Student: The target is holo-[acyl-carrier-protein] synthase from Gammaproteobacteria.

Target sequence: MIVGIGTDLIQVGRIRKALNRLGDRFARRILTPEELTVFLSHYDQAAFLAKRFAAKEALSKALNTGIGAISWQNVQISNTSAGAPGIRLHGHAQELFIQRGGRNIFLSLSDERDYALAFVVLSSEGS

Starting minibinder: HPKPFKMKLKTEGGVGISVEDLNGEEFSAEEAEKMFQAFIEAAKAPTAEEIFEKFKKAVEKILQ

The predicted pose of the binder on its target:
């Protein structure tokens, strides 16, 4: 059973402008410490950040809460053992996910032209 | 008869769309995959409102 679907689309240029204006504080607000470590050495920091921003926004929409009701730090994007992107939840975001009967999270990311696109599916099935 | 659903557009933090089934009818994995491909295509439109309308029409067809 699918218990939530959320999407987000963000222009990389908008993220790049915010990053240039606000510096690392902007990235630290959005990224977990693990993600920030990868970000700091990434060859295209704006694209990296845009994908994480879109993924976390898409997750919040799938939970039907908006990002303000959960912390950016509650959501960790990482690769599975097969190398595909995935989401781990912590704190309040994890609590809301479990309350909805969530068991698995599926994340799809895409680069179309100059934007980052995220698609999140919350499932009550699987292990 | 079309499967009932609700969609919301939110423009805070980019162009975000939520899709919610109604009356406890769940989406299949095949329907979700079609929605993903439809969202990729709709995202090519220049405005949030056009993206939403294109995606909504595609979802209506998928859930028909």
């Amino acid at each position: 059973m699918i218990v939530g679907i959320g999407t987000d689309l963000i222009q990389v240029g908008r993220i790049r402008k915010a990053l240039n204006r606000l510096g690392d504080r902007f990235a630290r607000r959005i990224l977990t410490p693990e993600e920030l470590t990868v970000f700091l050495s990434h060859y295209d920091q704006a694209a990296f950040l845009a994908k994480r921003f879109a993924a976390k926004e898409a997750l919040s929409k799938a939970l039907n809460t908006g990002i303000g009701a959960i912390s950016w730090q509650n959501v960790q994007i990482s690769n599975t053992s097969a190398g595909a992107p995935g989401i781990r939840l912590h704190g309040h975001a994890q609590e809301l996910f479990i309350q909805r009967g969530g068991r698995n999270i599926f994340l799809s990311l895409s680069d179309e032209r100059d934007y980052a696109l995220a698609f999140v599916v919350l499932s009550s099935e699987g292990s | 008869h079309p499967k009932p659903f609700k969609m919301k557009l939110k423009t805070e933090g980019g162009v975000g769309i939520s899709v919610e089934d109604l009356n406890g009818e769940e989406f299949s994995a095949e329907e979700a995959e079609k929605m993903f491909q439809a969202f990729i295509e709709a995202a090519k439109a220049p405005t949030a409102e056009e993206i939403f309308e294109k995606f909504k029409k595609a979802v209506e067809k998928i859930l028909q």

Tutor: Every structure and outcome we discuss is a computed prediction, not a measurement.

Student: Trial 1 makes the replacements E20V, E26T and F36K. What do the old residues touch, and what happens?

Tutor: The binder's Glu20 grazes target Asn64, its Glu26 hydrogen-bonds to the backbone of target Met1, and its Phe36, on the first helix, rests against target Ser108 and Phe119. The variant ranks worse than the start, which remains the incumbent. It has no reliable bound model, and no single replacement can be blamed.

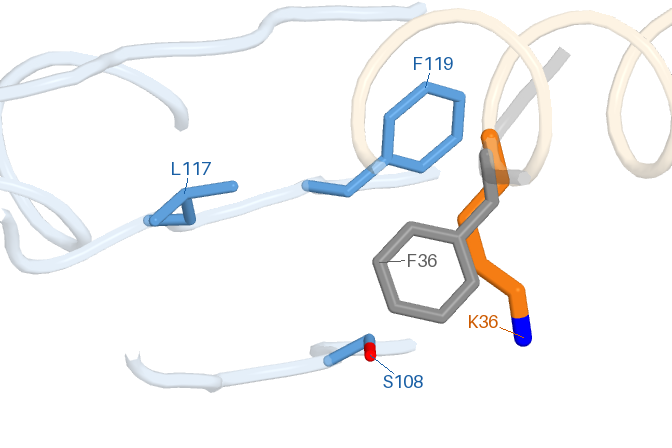
F36K beside target Ser108, Leu117 and Phe119, with the old side chain gray, the new one orange and target residues blue. The close-ups each come from a single predicted structure, whose polar contacts are dashed; a bond that most other predictions lack is treated as absent in the text.

Student: What about E12Y with F36E in trial 2?

Tutor: Binder Glu12 is a loop residue with no steady partner, while Phe36 meets target Ser108 and Phe119. The pair is disfavored by the calculation. Its placement is uncertain, though a carboxylate may be a poor match for that largely nonpolar patch.

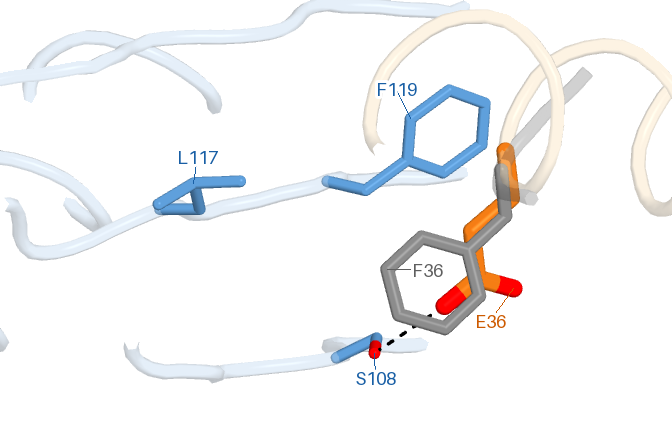
F36E beside target Ser108, Leu117 and Phe119.

Student: Trial 3 combines M35F and F36S.

Tutor: Both old residues lean on target Phe119, and binder Phe36 also reaches target Ser108. This variant scores far below the incumbent. No dependable complex emerges; enlarging one helix residue while shrinking its neighbor may spoil their joint fit.

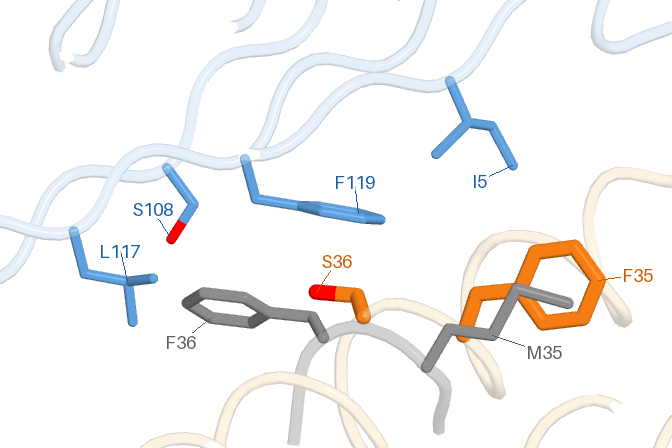
M35F and F36S with target Ile5, Ser108, Leu117 and Phe119.

Student: And trial 4, with F27Y and A32S?

Tutor: Phe27, in a binder loop, lies against target Ile2 and Ile5, and binder Ala32 brushes target Ile2 and Phe119. The replacements are predicted to be very damaging. The new contacts are unresolved, but each adds a hydroxyl that could be costly to bury among hydrophobic groups.

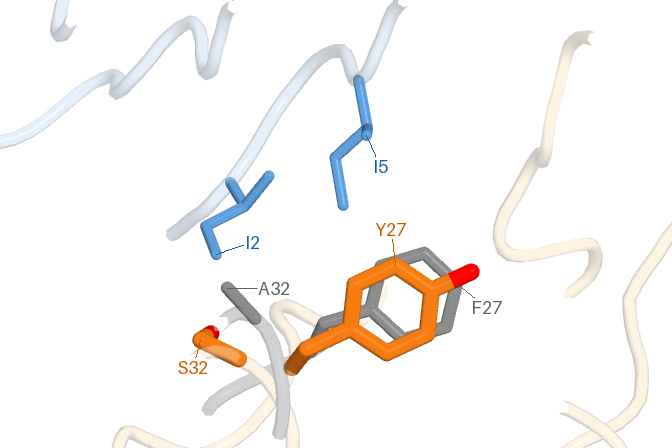
F27Y and A32S, overlaid on the earlier design's pose, with target Ile2 and Ile5.

Student: Trial 5 is F39W alone.

Tutor: Phe39, on the binder's first helix, contacts target Thr7, Asp8 and Leu117. The replacement is predicted to be beneficial, and this variant becomes the incumbent. Trp39 keeps those partners, adds target Leu9 and Phe119, and hydrogen-bonds to the backbone of target Ala118. Binder Ala43 also gains target Leu117. The larger indole probably fills the site better while supplying an NH donor that phenylalanine lacks.

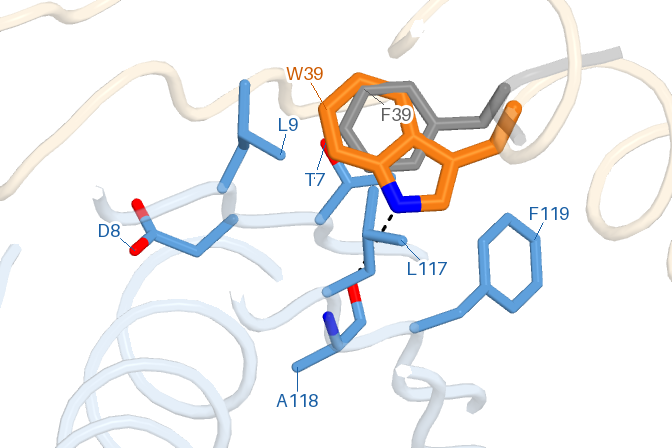
F39W among target Thr7, Asp8, Leu9, Leu117, Ala118 and Phe119.

Student: How does V15K do in trial 6?

Tutor: Val15, on the binder's second strand, touches target Leu9 and shares a backbone hydrogen bond with it. Lysine ranks far worse. The binder can no longer be placed with confidence. Valine favors strand structure and suits a leucine neighbor, and a flexible, charged chain likely does both jobs less well.

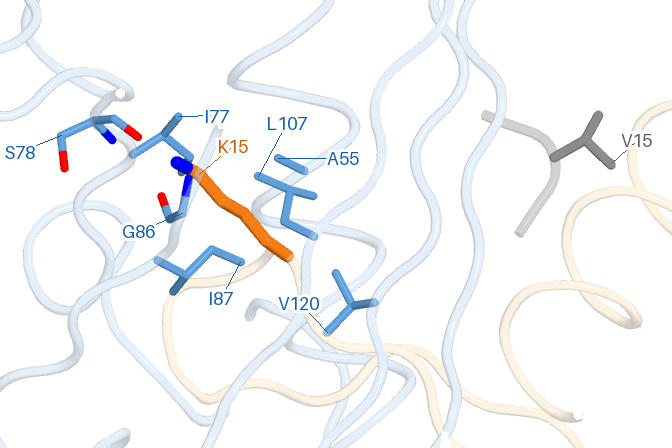
V15K, overlaid on the earlier design's pose, with target residues including Ala55, Ile77, Ile87, Leu107 and Val120.

Student: Trial 7 brings together K10F, E26T and F36K.

Tutor: Lys10, on the binder's first strand, lies against target Lys61. Binder Glu26 touches target Met1, and binder Phe36 meets target Ser108 and Phe119. The combination is strongly favored by the calculation, so all three join Trp39 in the incumbent.

Phe10 and Thr26 keep the same partners, Lys36 retains target Phe119, and binder Lys8 gains a hydrogen bond to target Asn64. Phe10 may relieve repulsion between two lysines and offer a ring for target Lys61 to lie along. Still, no replacement is isolated here. E26T and F36K also belong to the disfavored trial 1, so their company evidently matters.

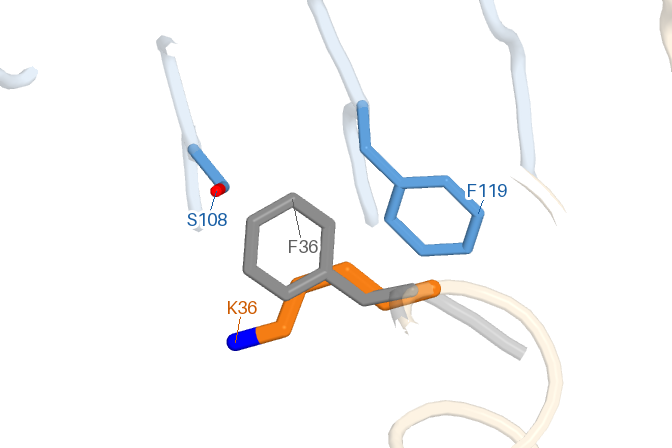
F36K beside target Ser108 and Phe119.

Student: What follows from S18A, K36Q and W39F in trial 8?

Tutor: Binder Ser18 touches target Lys61, binder Lys36 touches target Phe119, and Trp39 holds its bond to target Ala118. The set is predicted to be highly deleterious. Ala18 keeps its contact and Gln36 adds a hydrogen bond to target Ser108, but Phe39 loses target Leu9 and the Ala118 bond. Given trial 5, removing the indole is the likeliest cause, though the others may contribute.

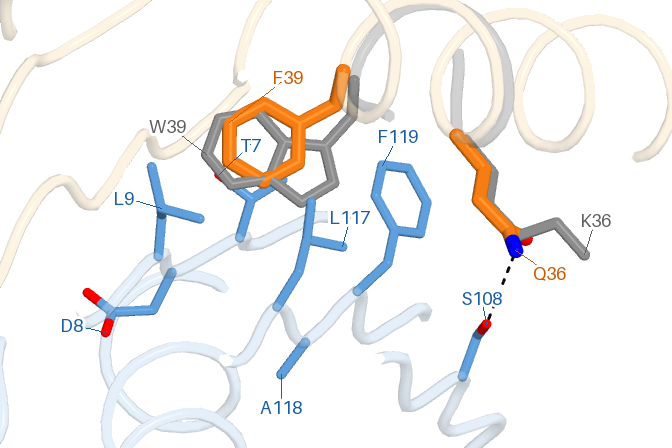
W39F and K36Q with target Thr7, Asp8, Leu9, Ser108, Leu117, Ala118 and Phe119.

Student: Trial 9 pairs D21P with S28T.

Tutor: Asp21, on the binder's second strand, and Ser28, in the following loop, only skim target Ile2. This variant scores above the incumbent and takes its place. Pro21 settles against target Val3, while Thr28 remains peripheral. Binder Phe27 gains a backbone hydrogen bond with target Ile2, and binder Ala32 reaches target Val121. Proline may steady the path from strand into loop, although the two effects cannot be separated.

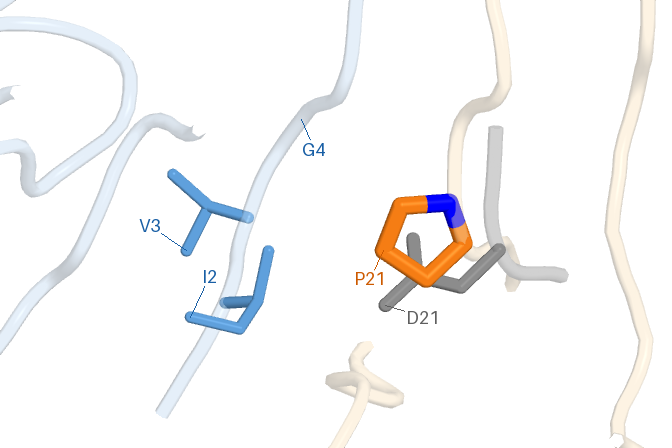
D21P beside target Ile2, Val3 and Gly4.

Student: What about G16W, E20N and K36Q in trial 10?

Tutor: Binder Gly16 sits lightly by target Thr7, Asp8 and Lys61. Binder Glu20 now hydrogen-bonds to target Asn64, and Lys36 meets target Phe119. The variant ranks far worse.

Trp16 hydrogen-bonds to target Asp8 and touches target Glu57 and Lys61, while Asn20 and Gln36 bond to target Arg100 and Ser108, respectively. However, binder Trp39 loses its bond to target Ala118, and binder Val19 and Ala43 lose their packing against target Ile5 and Leu117. A bulky residue in the paired strand may shift the binder, gaining contacts at the expense of more valuable ones.

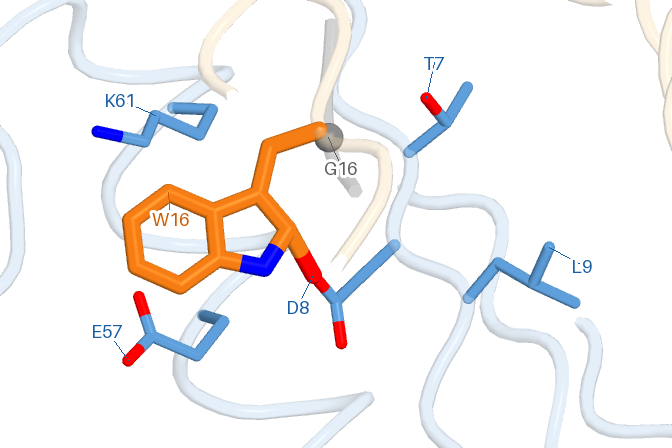
G16W among target Thr7, Asp8, Leu9, Glu57 and Lys61.

Student: Trial 11 has V15E, G16Q and K36F.

Tutor: Binder Val15 pairs with target Leu9, Gly16 lies close to target Thr7, Asp8 and Lys61, and binder Lys36 contacts target Phe119. The calculation strongly disfavors this set. There is no trustworthy pose to inspect, but as in trial 6, a charge at position 15 is a plausible culprit.

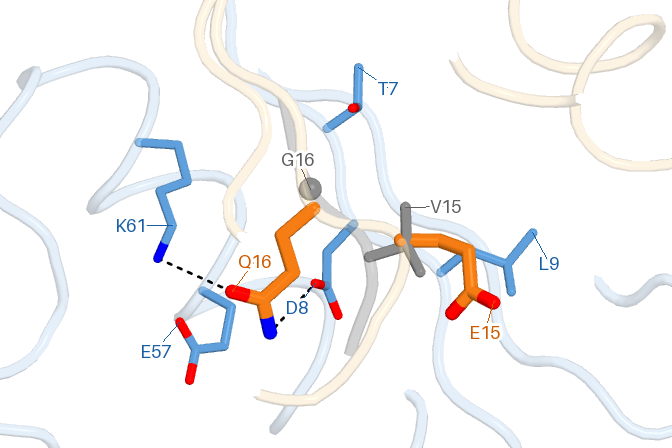
V15E and G16Q with target Thr7, Asp8, Leu9, Glu57 and Lys61.

Student: And F55S in trial 12?

Tutor: Phe55, on the binder's second helix, touches target Thr7. Serine is predicted to be neutral, and the incumbent stays. Ser55 has no lasting target contact, and binder Val15 and Ala32 lose their packing against target Leu9 and Val121. The ring's contact appears dispensable.

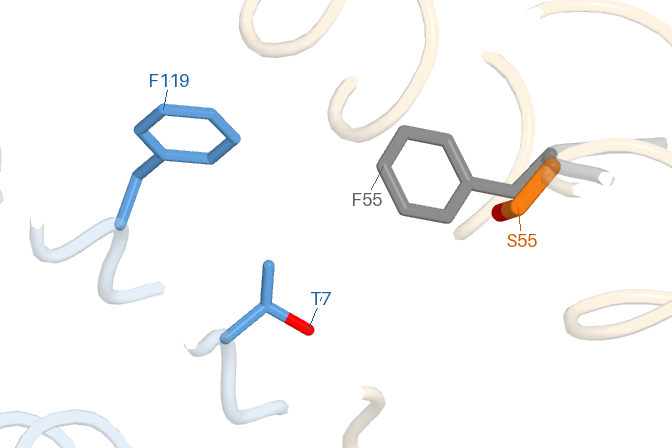
F55S with target Thr7 and Phe119.

Student: Trial 13 combines G13K and W39A.

Tutor: Gly13, in a binder loop, grazes target Asp8, Ile10, Phe53 and Glu57. Binder Trp39 contacts target Thr7, Asp8, Leu9 and Phe119 and bonds to target Ala118. The pair scores far below the incumbent. Lys13 forms a salt bridge with target Glu57, touches target Phe53 and bonds through its backbone to target Arg14, but Ala39 retains only target Phe119. The space left by the indole probably outweighs the loop's gains.

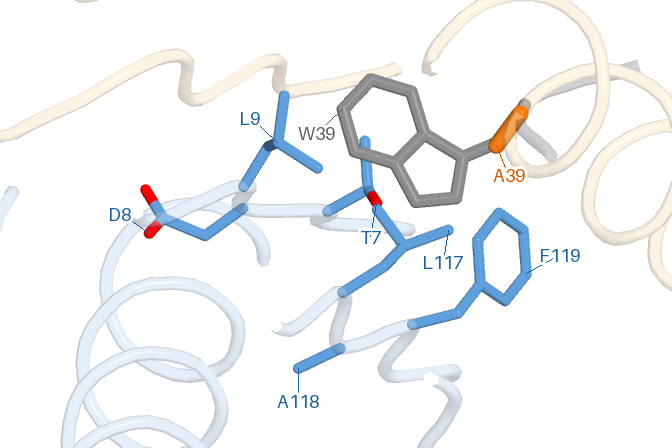
W39A among target Thr7, Asp8, Leu9, Leu117, Ala118 and Phe119.

Student: What does K36H do by itself in trial 14?

Tutor: Binder Lys36 rests against target Phe119. Histidine is predicted to be tolerated, ranking about level, and is not carried forward. It keeps that contact and hydrogen-bonds to target Ser108, while binder Val15 loses its packing against target Leu9. The new bond may simply replace one with water.

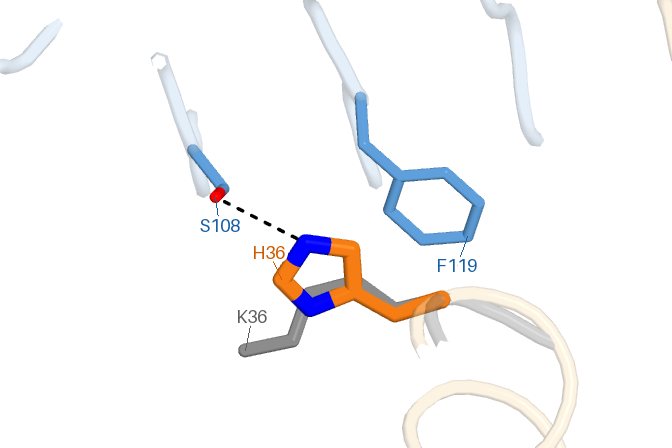
K36H beside target Ser108 and Phe119.

Student: Trial 15 is F55L.

Tutor: Binder Phe55 again starts against target Thr7. Leucine ranks about the same, leaving the incumbent in place. It has no steady target partner, and binder Ala32 loses target Val121. Since serine behaves similarly, this position seems to add little to predicted binding.

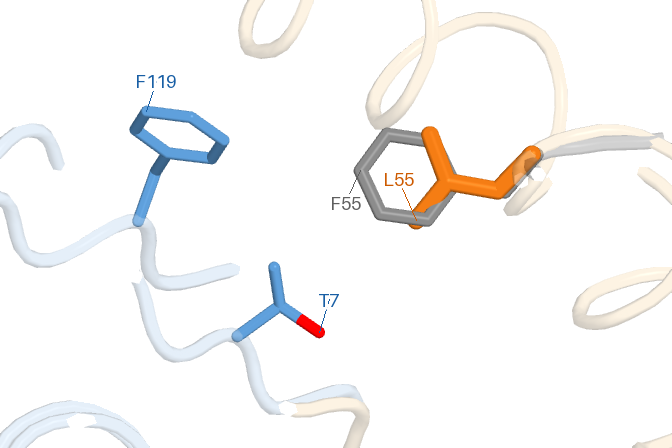
F55L with target Thr7 and Phe119.

Student: How do F27I and K36F fare in trial 16?

Tutor: Binder Phe27 covers target Ile2 and Ile5, with a backbone bond to the former, and Lys36 touches target Phe119. The pair is predicted to be deleterious. Both positions keep those contacts, and Phe36 adds target Ser108. Binder Trp39 gains target Leu117, but binder Val19 and Ala32 lose their packing against target Ile5 and Val121. Isoleucine may support this hydrophobic cluster less well than a flat ring, though K36F could share the blame.

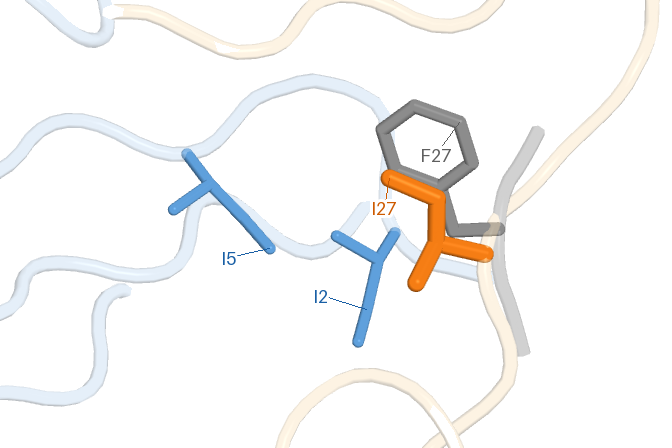
F27I beside target Ile2 and Ile5.

Student: And V19Y in trial 17?

Tutor: Val19, on the binder's second strand, meets target Ile5 through both packing and a backbone hydrogen bond. Tyrosine is predicted to be severely damaging. It preserves both interactions, and binder Met35 and Ala43 gain target Ile5 and Leu9. Yet binder Glu20 and Phe27 lose their hydrogen bonds to target Asn64 and Ile2, and binder Ala32 leaves target Val121. The large ring probably pushes its surroundings out of position.

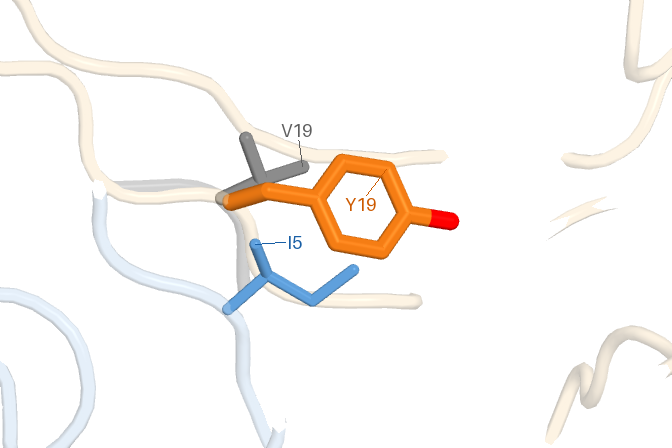
V19Y beside target Ile5.

Student: Trial 18 makes F10Y, E12H and G13A.

Tutor: Binder Phe10 lies along target Lys61. In the adjoining loop, Glu12 skims target Glu57 and Lys61, and binder Gly13 brushes target Asp8, Ile10, Phe53 and Glu57. The variant scores about level with the incumbent, which is retained. Tyr10 keeps target Lys61, His12 only grazes target Arg14 and Glu57, and Ala13 meets target Phe53. Keeping an aromatic ring at 10 while altering a lightly engaged loop seems to change little.

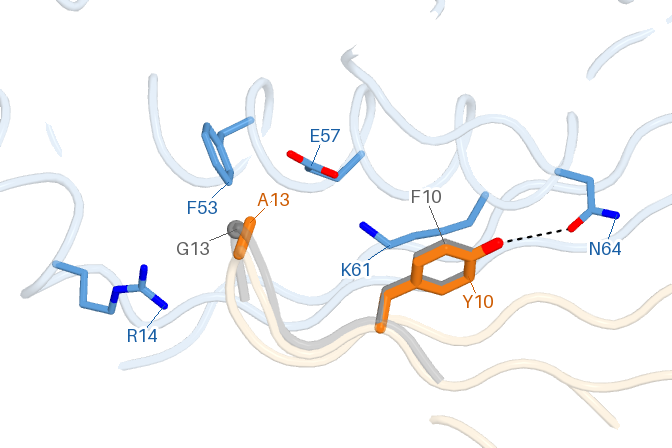
F10Y and G13A with target Arg14, Phe53, Glu57, Lys61 and Asn64.

Student: Which design is best overall?

Tutor: The one from trial 9, carrying K10F, D21P, E26T, S28T, F36K and F39W. It ranks far better than the start, and its interface is predicted with confidence.

Final sequence: HPKPFKMKLFTEGGVGISVEPLNGETFTAEEAEKMKQAWIEAAKAPTAEEIFEKFKKAVEKILQ

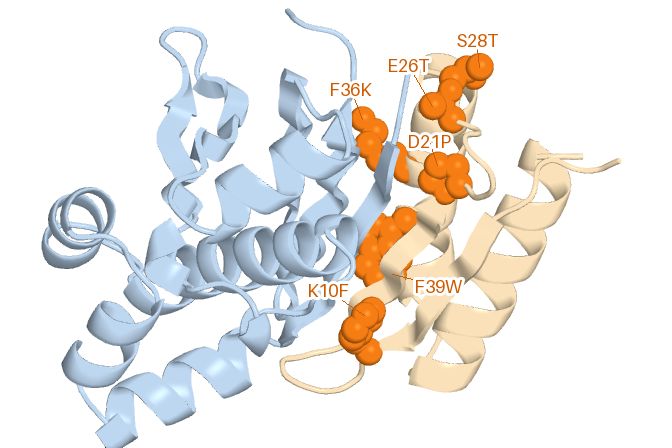
The whole final complex, with the target pale blue, the binder pale orange and side chains that differ from the start as orange spheres.

Student: So what does this target want from a binder?

Tutor: The predictions favor a strand whose Val15, Ile17 and Val19 pair backbone to backbone with target Leu9, Thr7 and Ile5. Beside it they favor tryptophan at binder position 39, the best-isolated gain, which covers the target's sheet and bonds to the backbone of its Ala118. Binder Phe27 supplies a nonpolar ring over target Ile2 and Ile5. An aromatic residue at 10 against target Lys61 and proline at 21 against target Val3 are also favored, though only as parts of combinations.

Position 55 accepts serine or leucine, and 36 accepts histidine in place of lysine. The calculations argue against charge at 15, tyrosine's bulk at 19 and smaller residues at 39, and, from combined replacements only, against large residues at 16 or tyrosine or isoleucine at 27. In these models, extra polar contacts at the edges do not make up for disturbing the paired strand or the tryptophan site.